Fitting a Minibinder to a Pseudomonas DUF3077 Protein

How does a small protein grip a helical surface that mixes oily side chains with charged ones? That is the problem posed by our target, a DUF3077 domain-containing protein from Pseudomonas. A binder must shield the oily parts from water while leaving the polar groups with suitable partners. We start from an 89-residue minibinder whose second and third helices form most of the interface.

Target sequence: MNNDSPFIATVALEYPAPPAVQTILDSLGQVERGALAKRLNYLAKGHGDNSADFDWGVCVGYADMLFLTGRIDSYKQEALAKHAKELRSSR

Starting binder: MSEAQKMLDEIIKKYGIDEKYAKVIREVVKRGEKKGIAPEASIHAVLLYYVGTEGKGEREKIDVKKVIKEVKKEWKKLQELAESLNKNQ

Computed backbone of the complex, before any changes:
């Protein structure tokens, strides 16, 4: 089995998110959804030696990828970036 | 071309990342730089997206964890060199 694929596809958000962010997650395939949820969870609670700024940057970069590849509009991109900023600030 | 873009180009070439993403990936790193995001975070995001979306069947060709570890190591070396040069001036 793949070391990461089955586990990442089952990852769910552990922390509340605004409706626009949940809509983004619902619009993604299983692996994509799990990957984004995992990074948001890491940003909220920390992970290893990663700084909050690093975790924030990964989430914002992912939002940019979703926007630039046409998966989300600018409203959803901004909502995700705003949520990531709020999670960074609470950490 | 920034050092982050040069590093990204080397990663794209070394790991055979699909060229249909090349323009988008470079733009994400560029936007990240303007926001003050460290290049390794931007590159992490683009690689995570690529593996999860388009590279699912190519996952074993691209060891994302290994690539991210290499990017962090190289970026740290560049930052340390720049600081060393500033202190010697």
């Amino acid at each position: 089995m793949n070391n990461d694929s089955p586990f990442i596809a089952t990852v769910a958000l552990e922390y509340p998110a605004p409706p626009a962010v949940q809509t983004i997650l619902d619009s993604l395939g299983q692996v994509e959804r799990g990957a984004l949820a995992k990074r948001l969870n890491y940003l909220a609670k920390g992970h290893g030696d990663n700084s909050a700024d690093f975790d924030w940057g990964v989430c914002v970069g992912y939002a940019d990828m979703l926007f630039l590849t046409g998966r989300i509009d600018s409203y959803k991109q901004e909502a995700l970036a705003k949520h990531a900023k709020e999670l960074r600030s609470s950490r | 071309m920034s050092e982050a873009q040069k590093m990204l180009d080397e990663i794209i070439k070394k790991y055979g990342i699909d060229e249909k993403y090349a323009k988008v990936i470079r733009e994400v790193v560029k936007r990240g730089e303007k926001k003050g995001i460290a290049p390794e975070a931007s590159i992490h995001a683009v690689l995570l997206y690529y593996v999860g979306t388009e590279g699912k069947g190519e996952r074993e060709k691209i060891d994302v964890k290994k690539v991210i570890k290499e990017v962090k190591k190289e970026w740290k070396k560049l930052q340390e060199l720049a600081e060393s040069l500033n202190k010697n001036q």

Every structure and binding change here comes from a computer prediction, and none is measured. Each step makes substitutions in the best design so far and is compared with it.

Binder Ala45, in the third helix, lies against target Val58, Gly61 and Tyr62. Does changing Ala45 to Gln affect binding?

Result: It seems to, as predicted binding weakens. Gln reaches the same residues, but binder His44, Leu48 and Tyr49 lose touch with target Val58, Arg39 and Leu66, respectively. The longer, polar side chain probably disturbs a close fit.

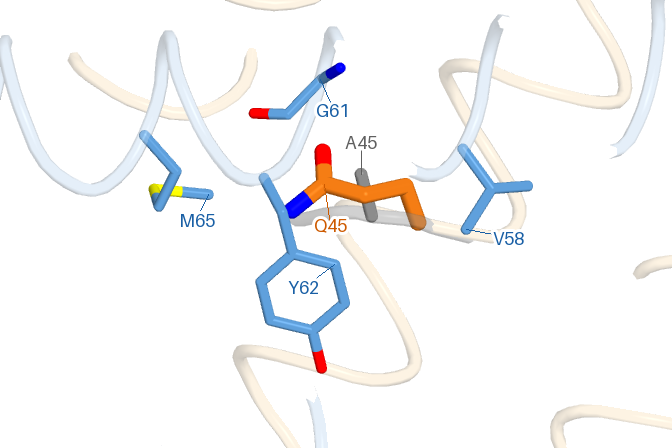
Ala45 to Gln beside target Val58, Gly61, Tyr62 and Met65, with the old side chain gray, the new one orange and target residues blue. Dashes in these pictures mark polar contacts in a single prediction; some don't hold up in repeat predictions, and the text doesn't count them.

Next door, binder Val46 touches target Met65. Gain, loss or no change from Val46 to Ile?

Result: No change is predicted. Ile keeps the Met65 contact, so the extra carbon appears to fit without adding anything useful.

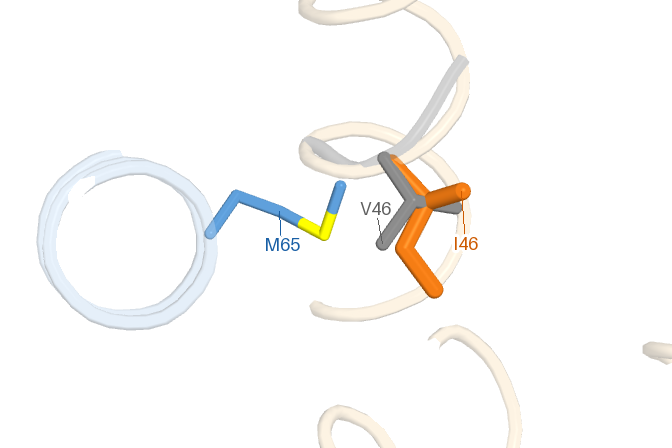
Val46 to Ile beside target Met65.

Now Ala45 to Gln returns, joined by Glu27 to Asp in the binder's second helix, where Glu27 rests on target Leu68. Would this variant be preferred over the best design so far?

Result: No; neither is predicted to bind better. The shorter Asp only grazes Leu68, while Gln again meets Val58, Gly61 and Tyr62. The contacts do not explain why the pair fares better than Gln alone.

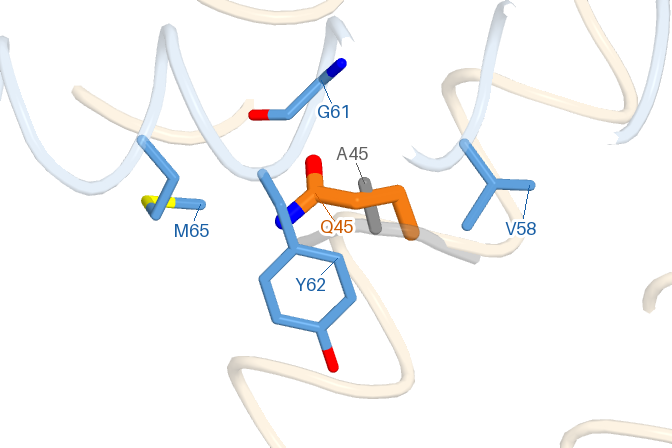
Ala45 to Gln with target Val58, Gly61, Tyr62 and Met65.

Binder Lys35 lies on target Val60 and forms a salt bridge with Asp64. Might Lys35 to Glu, together with Val46 to Ile beside Met65, be expected to bind more poorly?

Result: No; predicted binding is similar. Glu gives up both contacts and just brushes target Trp56, Ile stays on Met65, and binder Arg31 picks up target Phe67. The salt bridge seems dispensable, perhaps because water competes for such charges.

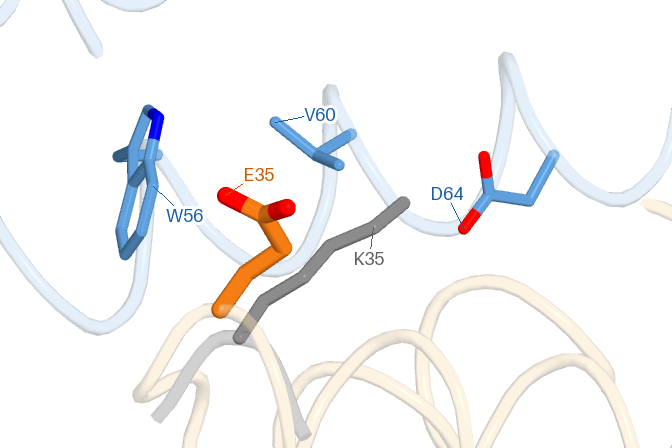
Lys35 to Glu near target Trp56, Val60 and Asp64.

Binder Glu40 leans on the ring of target Phe54. Does Glu40 to Asn make a stronger binder?

Result: No, it is predicted to bind about as well. Asn still touches the ring, suggesting that this contact needs no negative charge.

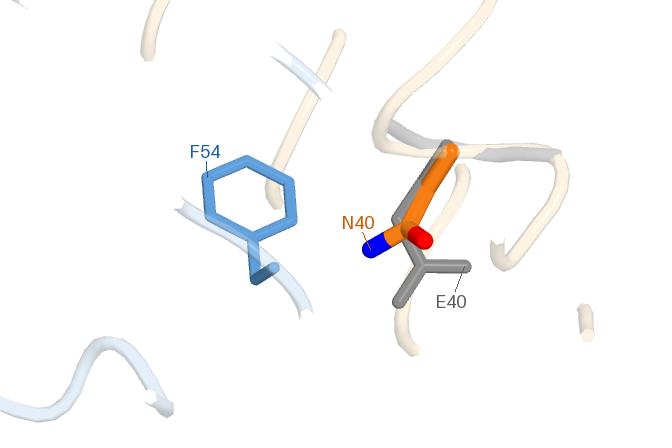
Glu40 to Asn beside target Phe54.

Binder Ile37, in a loop, covers target Trp56, Gly57 and Val60, while binder Ala41 meets Phe54 and Gly57. With Ile37 to Leu and Ala41 to Ile, does binding match, exceed or fall short of the best design so far?

Result: It falls far short in the prediction, and no reliable bound arrangement emerges. Crowding around Gly57 is plausible, since both residues face it, but this step cannot divide the blame.

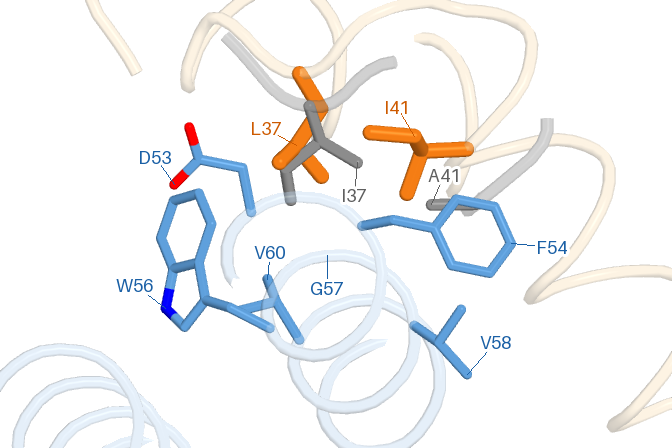
Ile37 to Leu and Ala41 to Ile near target Phe54, Trp56, Gly57 and Val60.

Consider Glu27 to Tyr, over target Leu68, with Lys35 to Leu, at the contact with Val60 and Asp64. Does the pair affect binding?

Result: It doesn't appear to in the model. Tyr keeps the Leu68 contact, and Leu hardly reaches Trp56 or Val60. Binder Arg31 leaves Leu68 and takes over the salt bridge with Asp64, which may offset the loss of lysine.

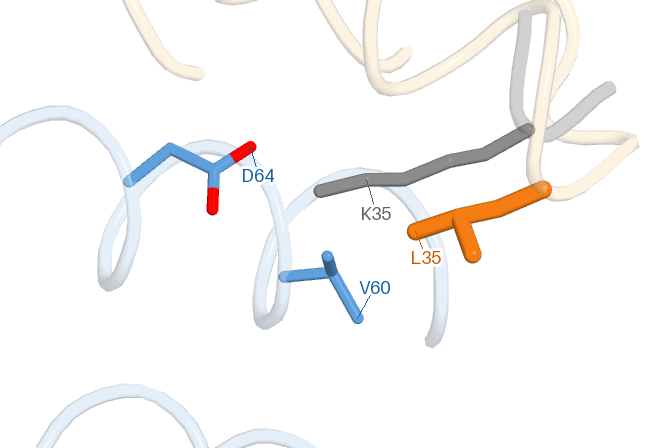
Lys35 to Leu near target Val60 and Asp64.

Return to binder Ala41, tucked against target Phe54 and Gly57. Gain, loss or no change from Ala41 to Ile alone?

Result: A predicted loss. Ile adds a contact with Val58, but binder Val28, Glu40 and His44 come away from target Gly61, Phe54 and Val58, respectively. Glycine has no side chain and lets a partner approach closely, so a branched residue opposite it probably props the helices apart.

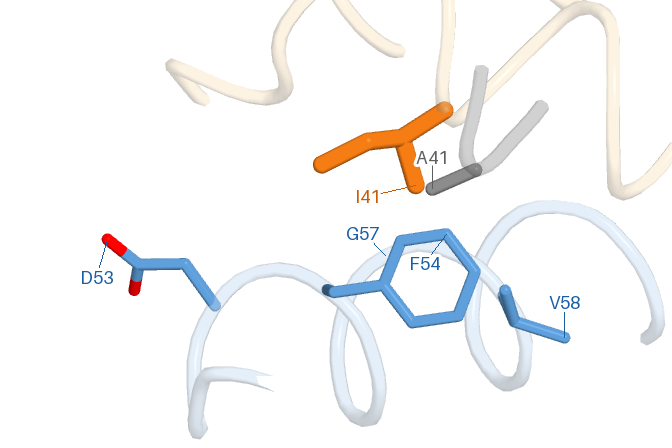
Ala41 to Ile with target Asp53, Phe54, Gly57 and Val58.

Binder Arg31, in the second helix, rests on target Leu68. Would Arg31 to Trp be preferred?

Result: No, the best design so far is predicted to bind better. Trp spreads across target Asp64, Phe67 and Leu68, while binder Glu27 loses Leu68. A rigid ring may suit this partly charged patch less well than flexible arginine does, despite touching more of it.

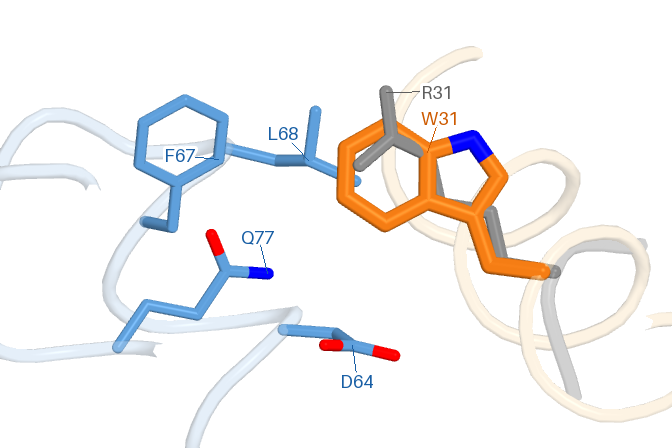
Arg31 to Trp among target Asp64, Phe67, Leu68 and Gln77.

Binder Glu40 and Ala41 both touch target Phe54, and Ala41 also faces Gly57. Might Glu40 to Ser with Ala41 to Leu bind more poorly?

Result: Yes, much poorer binding is expected, and the model cannot place the binder with confidence. Leucine's bulk is the likelier cause, given the earlier results at these positions, though neither substitution is tested alone.

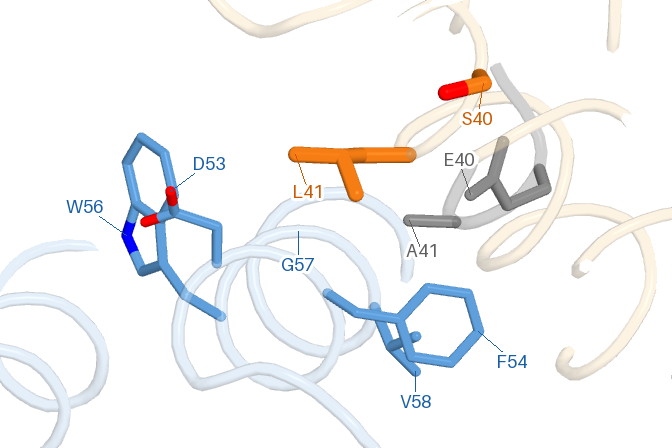
Glu40 to Ser and Ala41 to Leu near target Phe54, Trp56, Gly57 and Val58.

Back at binder Ala45, the neighbors are target Val58, Gly61 and Tyr62. Does Ala45 to Lys make a stronger binder?

Result: No, a far weaker one is predicted, with no dependable docking. Lysine would likely force both length and charge into a snug, uncharged spot.

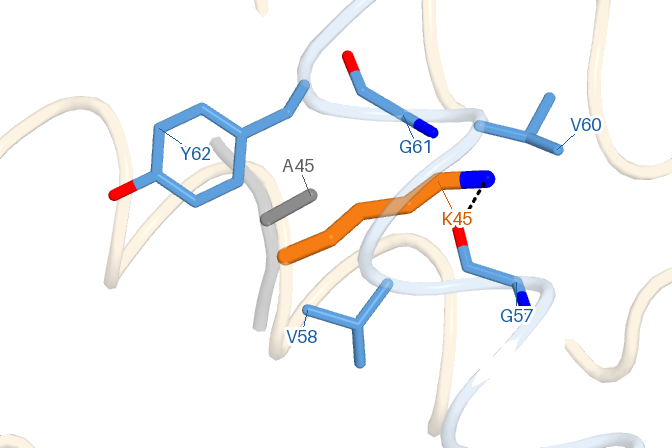
Ala45 to Lys near target Gly57, Val58, Gly61 and Tyr62.

At the same spot, try Ala45 to Ile, along with Ile25 to Val at a binder position that has no steady target contact. Does binding hold, rise or fall?

Result: Predicted binding falls sharply, and the complex is again uncertain. An oily side chain may be no remedy if space opposite Gly61 is the limit, although Val25 could also unsettle the binder's own fold.

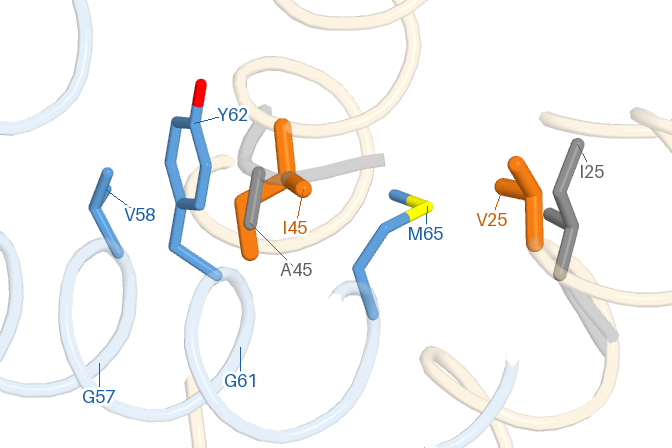
Ala45 to Ile and Ile25 to Val, with target Val58, Gly61, Tyr62 and Met65.

Binder Val24, in the second helix, touches target Met65 and Leu68. Does Val24 to Lys affect binding?

Result: It seems to, as predicted binding improves. Lys keeps both contacts and extends to Thr69. Its carbon chain can probably lie along the oily surface while its charged tip stays in water. Binder Tyr21 now meets Met65, Arg31 moves from Leu68 to Phe67, and Tyr49 replaces Thr53 in hydrogen bonding to target Glu32. Lys24 is carried forward.

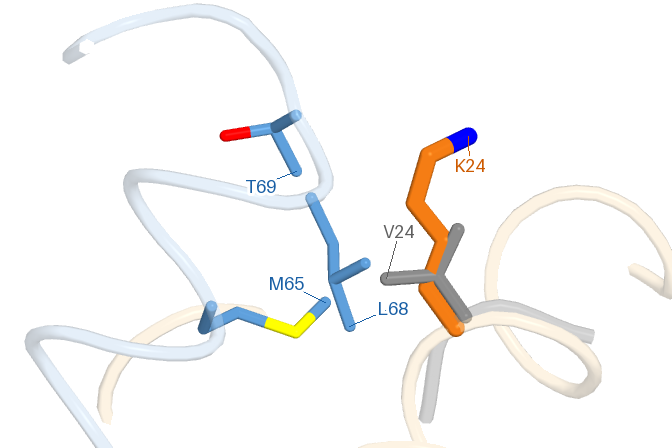
Val24 to Lys beside target Met65, Leu68 and Thr69.

Binder Lys30 has no steady target contact, and Ile68, in the binder's fourth helix, only grazes target Phe54. Gain, loss or no change from Lys30 to Arg with Ile68 to Val?

Result: A predicted gain. The smaller Val settles against Phe54 as binder Lys72 leaves the ring, and Arg30 still makes no steady contact. A better fit at Phe54 is a reasonable guess, but the two effects are not separated. Both substitutions join Lys24 in the best design so far.

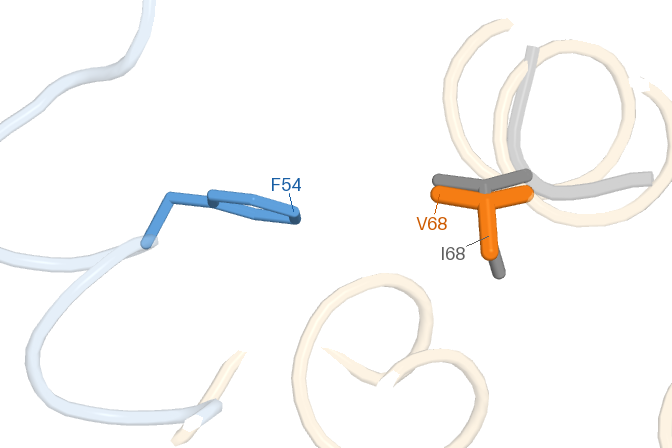
Ile68 to Val beside target Phe54.

Binder Tyr21 now touches target Met65, and His44 spans Phe54 and Val58. Would Tyr21 to Met with His44 to Ile be preferred?

Result: No, the best design so far has the better predicted binding. Met scarcely reaches Met65 or Thr69, Ile keeps only Phe54, and binder Lys24 slips off Met65. Despite some new contacts elsewhere, the two rings may cover this surface better, though either substitution could be responsible.

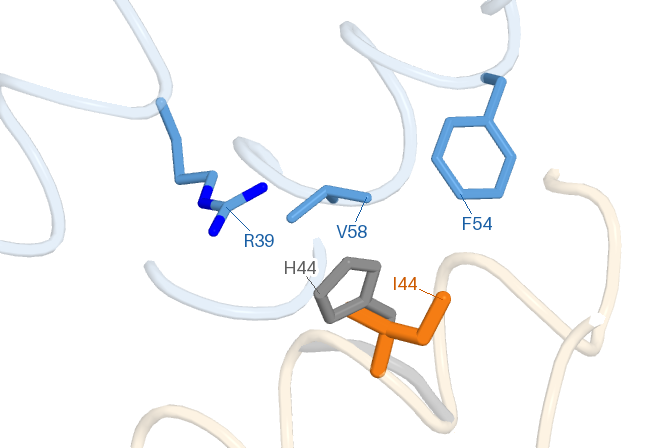
His44 to Ile with target Arg39, Phe54 and Val58.

Binder Ala41 faces target Phe54 and Gly57, while Glu60, in a binder loop, only skims target Met1 and Asn3. Might Ala41 to Glu with Glu60 to Asn bind more poorly?

Result: Yes, far poorer binding is expected, with no trustworthy placement of the binder. Burying a larger, charged group against Gly57 is the likely problem, though Asn60 may contribute.

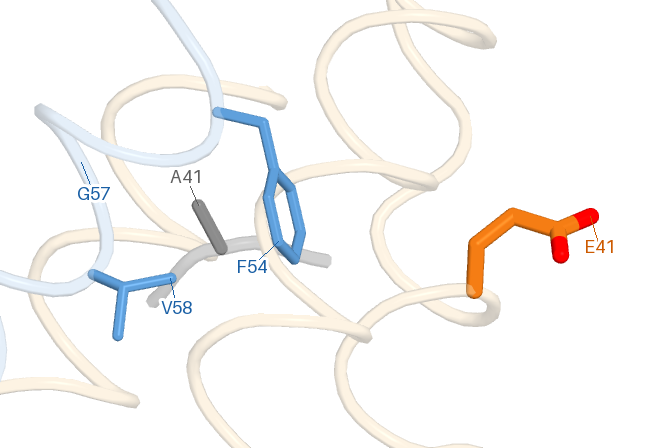
Ala41 to Glu near target Phe54, Gly57 and Val58, with the variant laid onto the earlier design's pose.

The best design overall carries Val24 to Lys, Lys30 to Arg and Ile68 to Val. It is predicted to bind far better than the starting design, with a confidently modelled interface.

Final binder: MSEAQKMLDEIIKKYGIDEKYAKKIREVVRRGEKKGIAPEASIHAVLLYYVGTEGKGEREKIDVKKVVKEVKKEWKKLQELAESLNKNQ

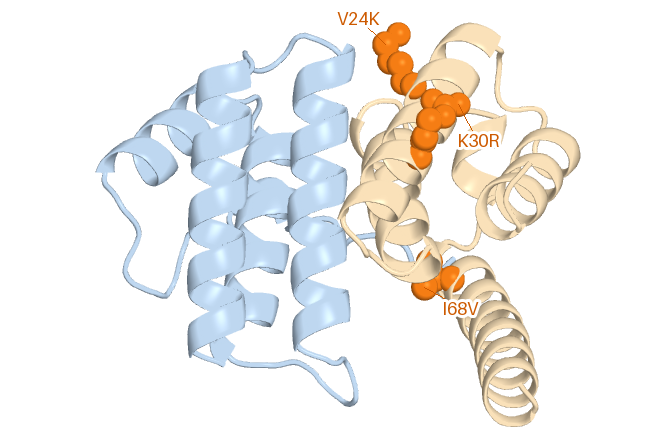
The final complex, with the target pale blue, the binder pale orange and the side chains that differ from the start as orange spheres.

What does this target want? Above all, the predictions favor small side chains opposite its Gly57 and Gly61, supplied by binder Ala41 and Ala45. Every variant that enlarges position 41 fares worse, as do all but one that enlarge position 45, and that one only breaks even.

Around this close fit, the favored design uses nonpolar contacts: binder Val28 on target Gly61 and Met65, Ile37 on Trp56 and Val60, and Val68 on Phe54. It keeps the rings of binder His44 over Phe54 and Val58, Tyr21 on Met65, and Tyr49, which covers Tyr62, Met65 and Leu66 while hydrogen bonding to Glu32, Thr69 and Arg71. Near target Leu68, the predictions favor long, flexible side chains, with Lys over Val at binder position 24 and Arg over Trp at 31.

Binder positions 27, 35, 40 and 46 tolerate the substitutions tried, and the salt bridge from Lys35 to target Asp64 appears optional. The main things the predictions argue against are bulk or charge opposite the two glycines, and enlarging a side chain simply to touch more of the target.